The target is tetratricopeptide repeat protein 32 from oysters (Ostreidae), or possibly one domain of it. The site is a largely helical surface, together with short loops and the end of the chain. Our binder is a 118-residue nanobody.

Target sequence: MNLFIILGNRERSEKLALAFNNRGFLKYKAVDFDGAITDYTESLKLNTSSCITYYNRGTVLYRLSKFDDAIMDMKKALSLDPSFEPAQTGLRCAQQDRENKLKRGW

Starting nanobody: QVQLVESGGGLVRPGGSLRLSCAASGSTDSIFFMGWYRQAPGKQRELVARIFSNGSTNYADSVKGRFTISRDNAKNAVYLQMNSLKPEDTAVYYCNAELFGSIGEQYWGQGTQVTVSS

The predicted pose of the binder on its target:
């Protein structure tokens, strides 16, 4: 009883997390960045181990020039999958752009 | 793959105007934004202006009020209207595009020279 119920609930949570992630990406493509972040954050409440969803939220934060927050999400994605090349690139880009902003004097 | 071709550069006196054009070809449905960067001799390449797929824009502080970016979706083209030009606007101007895919996957034109000189 308990094992089947637990597994069923986890599968429902993972499917709902996927739905939030996918809707967040549609909002990102429509340049609704705040809506995308909201949906990605809801997705991560339901699945705290999604490398792709951390990367997706980091991407939106990067587009908003929130480089410190973007770096945090890219690092979390890499902690979950160190070989995930999109997050490796996203981390380098966010770090470089943050450095360039500092050189310009803020 | 996206190819970008710039035009409209040249020599102009201070206070004058130029209009840069950039035509995009290839996989243009995937373009998230297009824009212009510039690089003066001995300086780092810097963002001038960009326009997103929904029409929103960003400008460098140094060009606000003088430059306007616009796009023609039917022609897959973007334009940079440059008014009240100053000698410090002298640079090679590069058209740039970034796709929806991975961060940092950028496409660049070959550049067009803008010279503002008396």

However plausible they seem, all structures and binding outcomes here are computed, not measured. Numbering runs sequentially along each chain and follows no antibody scheme. Each design edits the incumbent, the best nanobody so far.

Problem: Do F to R at position 32 (CDR1) and S to R at position 53 (CDR2) leave binding unchanged?

Solution: No, predicted binding goes down. Neither this design nor the start has a reliable pose, so contacts cannot tell us why. The start remains the incumbent.

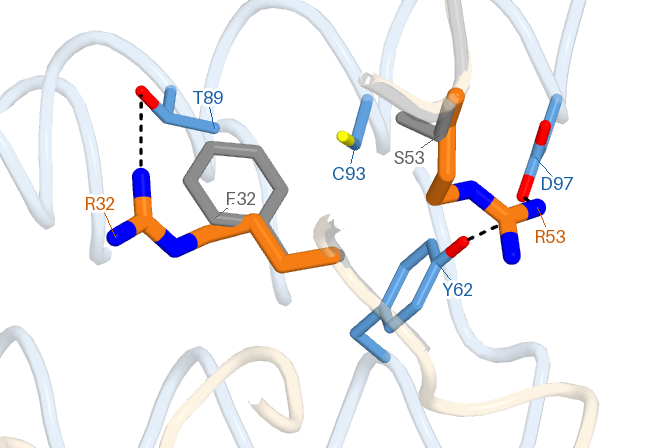
Edits to R32 and R53 near target Y62, T89 and C93, with the old binder overlaid on the new pose (old side chains gray, new orange, target blue). These views use one predicted model apiece and draw its polar contacts as dashes; only those that persist from model to model count as bonds in the text.

Problem: Is binding preserved with F to L at position 32 and F to V at position 100 (CDR3)?

Solution: Preserved and greatly improved, the prediction says. A credible pose emerges, with binder L32 against target Y28, F33 and R63. Binder V100 meets target F25, Y28 and K29, and its backbone hydrogen-bonds to Y28. Smaller hydrophobic side chains may fit this aromatic patch more easily, though neither edit can be credited alone. This becomes the incumbent.

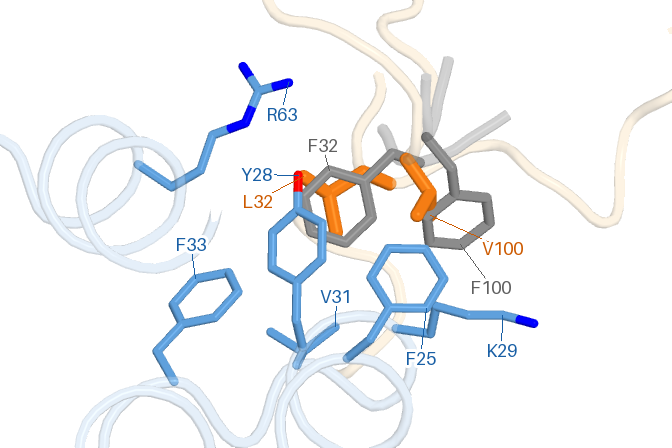
Edits to L32 and V100 beside target F25, Y28, K29, F33 and R63.

Problem: Can you tell me whether F to Q at position 52 and Y to F at position 59, both in CDR2, damage the interface?

Solution: Yes, predicted binding suffers badly, and the pose becomes uncertain. Binder F52 normally covers target V31 and F33, a greasy surface that probably suits polar glutamine poorly. Binder Y59 bonds to target W106 through its backbone, which phenylalanine could in principle also do. The incumbent stays.

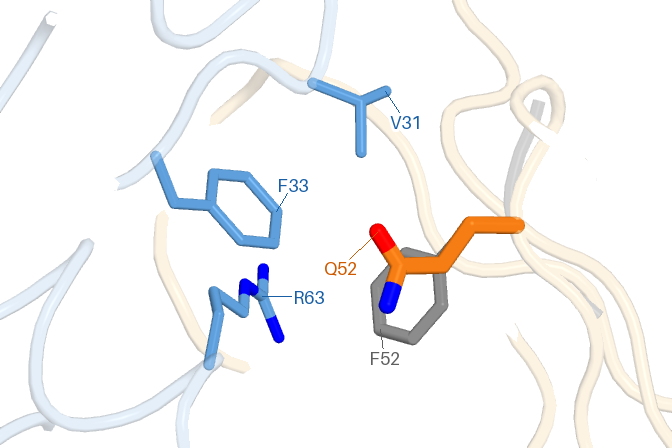
The edit to Q52, overlaid on the earlier pose, near target V31, F33 and R63.

Problem: Would I regret ordering V to M at position 100 with S to V at position 102?

Solution: Probably; modelled binding gets worse. Binder M100 keeps the backbone bond to target Y28 but loses valine's packing against F25, Y28 and K29, and binder L32 also leaves Y28. Position 102 stays marginal, only brushing target R63. Flexible methionine may settle less well on this patch. We keep neither edit.

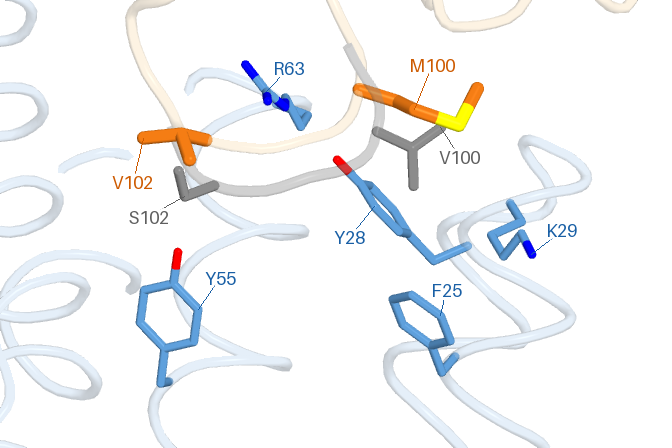
Edits to M100 and V102 near target F25, Y28, K29, Y55 and R63.

Problem: Could you let me know whether L to A at position 32 and F to L at position 33 are likely to hurt the interaction?

Solution: Yes, they are predicted to hurt it severely, leaving no dependable pose. Alanine is probably too short to span target Y28, F33 and R63 as L32 does. The binder's own F33 only grazes target R63, but may support CDR1. Both edits are dropped.

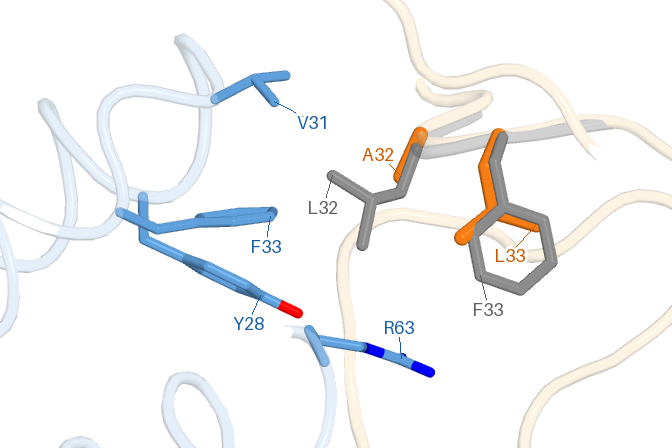
Edits to A32 and L33, overlaid on the earlier pose, near target Y28, F33 and R63.

Problem: Do S to I at position 102 and I to W at position 103 leave binding unchanged?

Solution: No, computed binding falls sharply, and the nanobody cannot be placed reliably. In the incumbent, S102 makes little contact, while I103 nestles against target T59, Y62 and C93. Tryptophan may be too bulky for that spot. The incumbent stands.

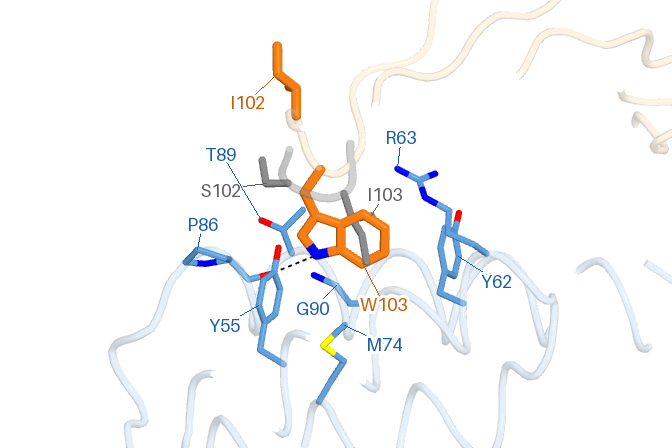
Edits to I102 and W103 near target Y55, Y62, M74 and P86.

Problem: Is binding preserved with F to V at position 52, S to T at position 53, Y to E at position 59 and I to N at position 103?

Solution: No, it is predicted to be much reduced, with no convincing pose. Two hydrophobic contacts are altered at once: binder F52 on target V31 and F33, and binder I103 on target T59, Y62 and C93. Either could matter, as could the other edits. None is kept.

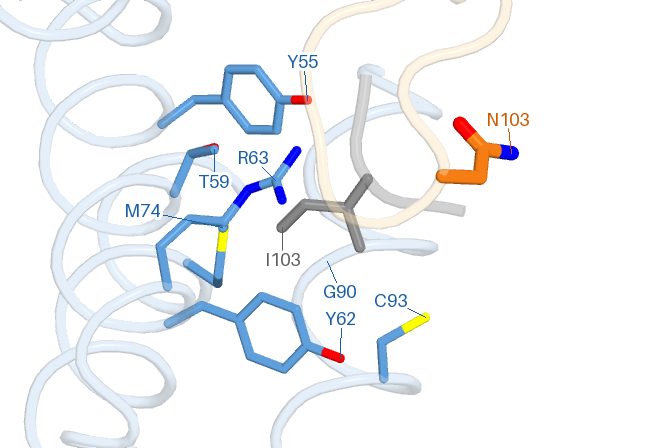
The edit to N103 near target T59, Y62 and C93.

Problem: Can you tell me whether R to M at position 50, S to G at position 53, N to K at position 58 and I to P at position 103 damage the interface?

Solution: Yes, modelled binding suffers heavily, and no clear pose remains. The incumbent's R50 and N58 lie against target W106, and R50 hydrogen-bonds to the backbone of target R63. Methionine's side chain cannot donate that bond, and proline may distort CDR3. We retain the incumbent.

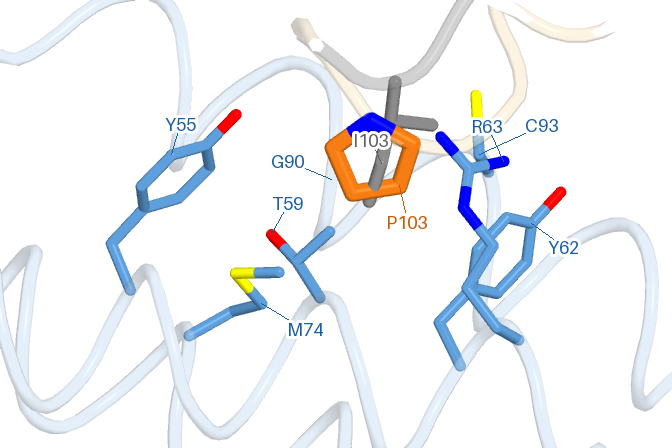
The edit to P103 near target T59, Y62, G90 and C93.

Problem: Would I regret ordering F to Y at position 52 with S to F at position 53?

Solution: Probably; predicted binding weakens. Binder Y52 still covers target V31 and F33, and F53, like serine, only skims target K29 and V31. However, binder R50 loses its hold on target R63 and W106, perhaps because the added bulk shifts CDR2. Neither edit carries forward.

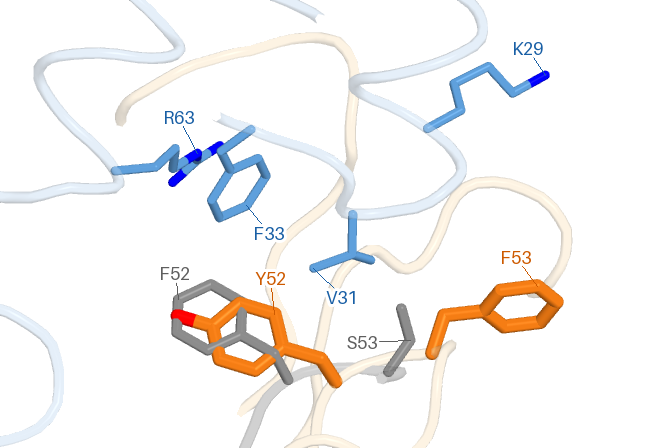
Edits to Y52 and F53 near target K29, V31, F33 and R63.

Problem: Could you let me know whether S to R at position 53, V to Y at position 100, G to R at position 101 and S to M at position 102 are likely to hurt?

Solution: No, they are expected to help. Binder R53 now rests on target V31 and M102 reaches target P86, where both serines made only glancing contacts. Binder Y100 keeps valine's partners, and R101 just brushes target Y55. Elsewhere, binder E98 gains packing with target R63, while N58 loses target W106. Longer side chains plausibly cover more surface, but the credit is shared. This is the new incumbent.

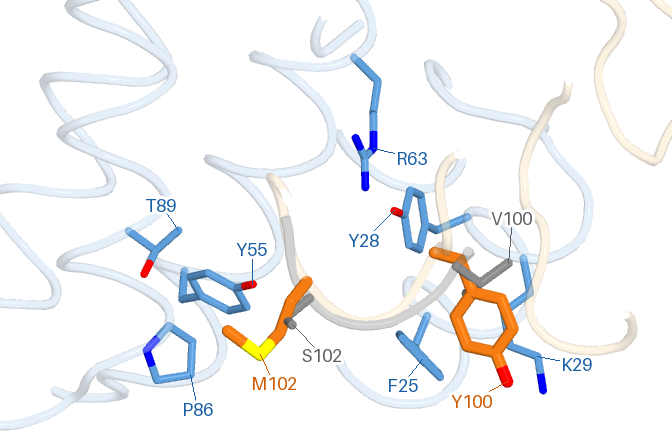
Edits to Y100 and M102 near target F25, Y28, K29 and P86.

Problem: Do E to Q at position 98 and Y to F at position 100 leave binding unchanged?

Solution: Yes, predicted binding is about the same. Binder Q98 replaces a salt bridge to target R63 with a hydrogen bond, and L32 gains contact with target F33. Binder F100 keeps tyrosine's contacts, suggesting that the hydroxyl is dispensable. The incumbent stays.

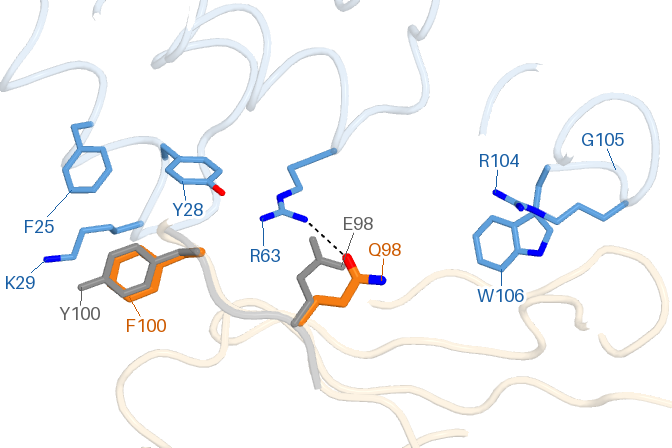
Edits to Q98 and F100 near target F25, Y28, K29 and R63.

Problem: Is binding preserved with E to Q at position 98 and G to M at position 104?

Solution: No, computed binding drops steeply, and the pose is no longer trustworthy. Since Q98 is tolerated in the previous design, suspicion falls on position 104. Binder G104 has no lasting target contact, but glycine may allow a bend that CDR3 needs. We discard both edits.

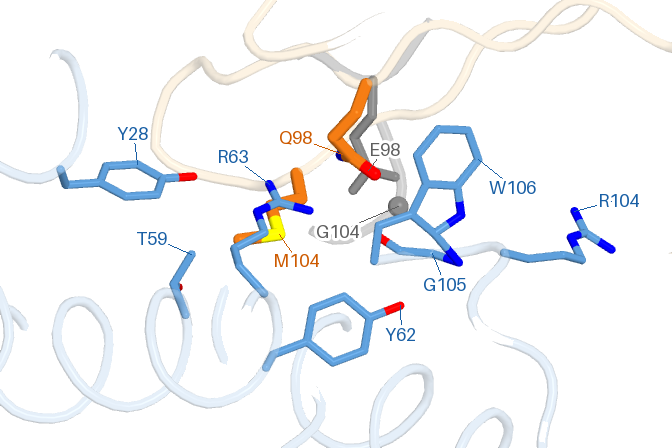
Edits to Q98 and M104, overlaid on the earlier pose, near target Y62 and R63.

Problem: Can you tell me whether E to Q at position 98 and Q to R at position 106 damage the interface?

Solution: No, predicted binding holds about level. Binder Q98 again hydrogen-bonds to target R63. Binder R106 adds a hydrogen bond to target Y62 that glutamine lacked, while I103 loses contact with target G90. These changes may offset each other, and the incumbent remains.

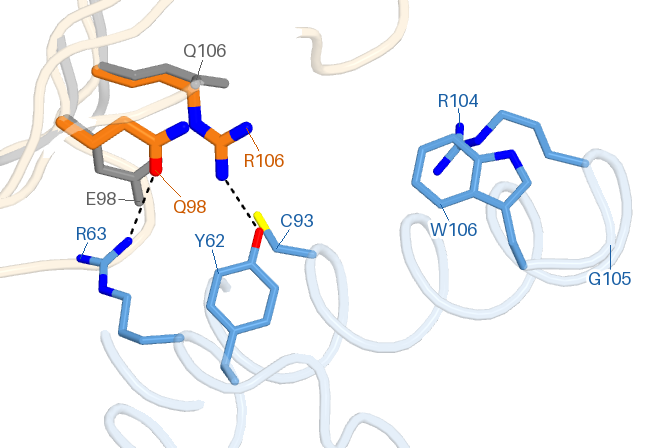
Edits to Q98 and R106 near target Y62, R63 and C93.

Problem: Would I regret ordering F to N at position 33, N to L at position 96, Y to K at position 100 and R to T at position 101?

Solution: Probably; modelled binding is far worse, without a settled pose. Of these binder residues, only Y100 has substantial contacts, and lysine there would bring a positive charge near target K29. The edits at 33 and 96 might also disturb the loops from within. None is kept.

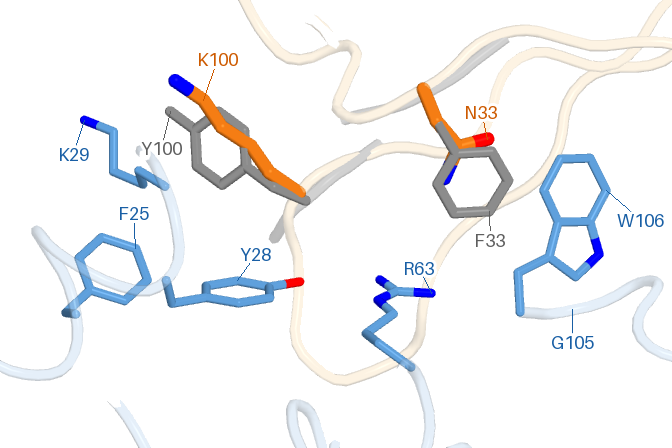
Edits to K100 and N33, overlaid on the earlier pose, near target F25, Y28, K29 and R63.

Problem: Could you let me know whether L to N at position 99 and I to P at position 103 are likely to hurt?

Solution: Yes, the predicted harm is large. Binder N99 keeps the backbone bond to target R63, and P103 still meets target T59, Y62 and G90, trading C93 for Y55. Such modest contact changes hardly explain the loss; altered loop shape or stability might. The incumbent stands.

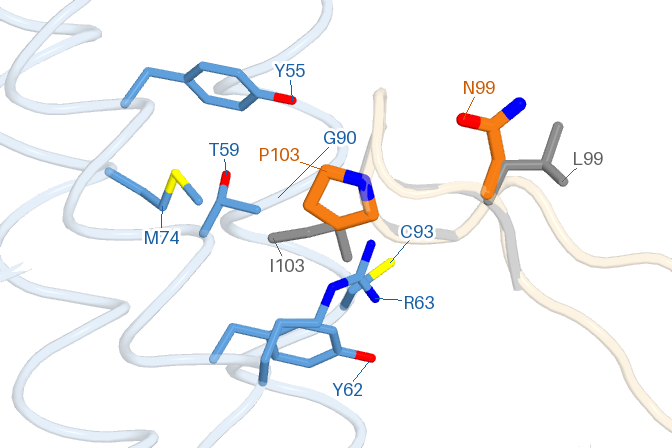
Edits to N99 and P103 near target Y55, T59, Y62, R63 and C93.

Problem: Do R to K at position 53 and Y to M at position 100 leave binding unchanged?

Solution: No, predicted binding goes down. Binder K53 adds a hydrogen bond to the backbone of target K29, M100's backbone adds one to target R63, and N58 regains target W106. Yet M100 loses packing with target F25, L32 with target Y28, and E98 with target R63. The lost packing seems to outweigh the gains, so we keep neither edit.

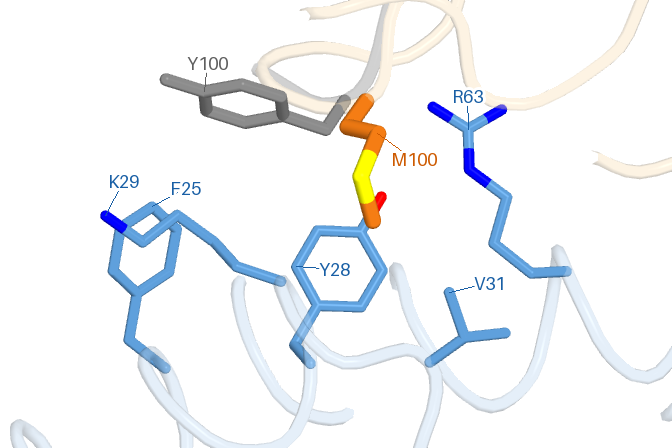
The edit to M100 near target F25, Y28, K29 and R63.

Problem: Is binding preserved with R to V at position 53 and N to M at position 96?

Solution: Preserved and improved, by prediction. Binder V53 only grazes target K29 and V31, where arginine rested on V31, and position 96 still has no consistent target contact. Binder N58 regains target W106, while I103 loses target G90. The contacts do not clearly explain the gain, though M96 might improve the nanobody's internal packing. Both edits are kept.

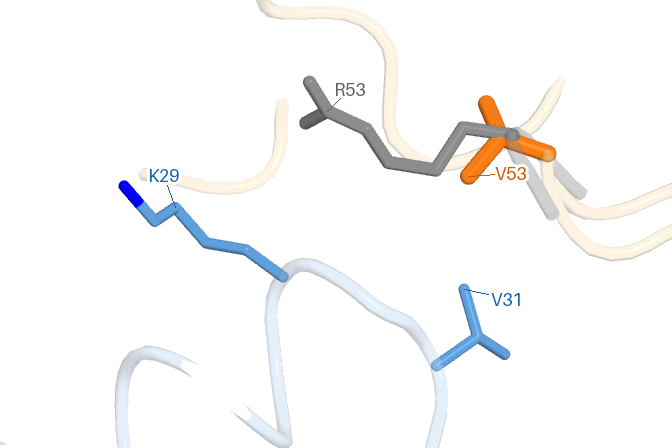
The edit to V53 near target K29 and V31.

This last design is the best overall, with a confidently modelled interface and far better predicted binding than the start. Its new residues are L32, V53, M96, Y100, R101 and M102.

Final nanobody: QVQLVESGGGLVRPGGSLRLSCAASGSTDSILFMGWYRQAPGKQRELVARIFVNGSTNYADSVKGRFTISRDNAKNAVYLQMNSLKPEDTAVYYCMAELYRMIGEQYWGQGTQVTVSS

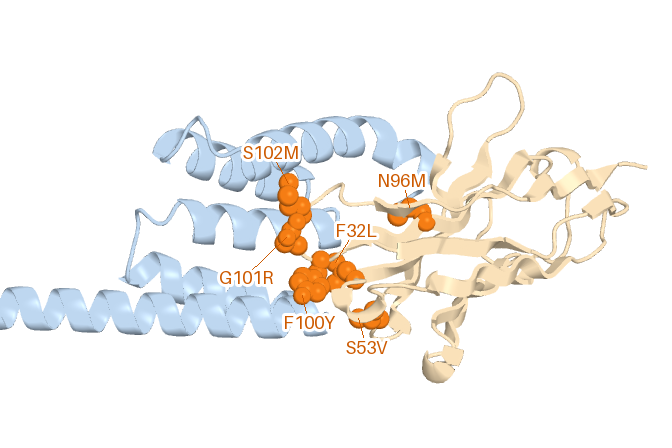
The final complex, with the target pale blue, the binder pale orange and side chains that differ from the start as orange spheres.

So what does this target want? The predictions favor well-fitted hydrophobic side chains. On the patch around target F25, Y28, V31 and F33, that means leucine at binder position 32, phenylalanine at 52, and valine or an aromatic ring at 100. They also favor binder I103 against target T59, Y62 and C93, with M102 reaching target P86.

Target R63 takes polar partners: glutamate or glutamine at binder position 98, and binder R50 for its backbone. At the target's tail, binder L47, R50 and N58 gather around W106, while framework residues A60 and D61 meet target R104.

The predictions disfavor alanine at binder position 32, smaller or polar replacements at 52, methionine or lysine at 100, tryptophan, asparagine or proline at 103, and methionine in place of G104. Each of these comes with other edits, so the blame on any one remains an inference.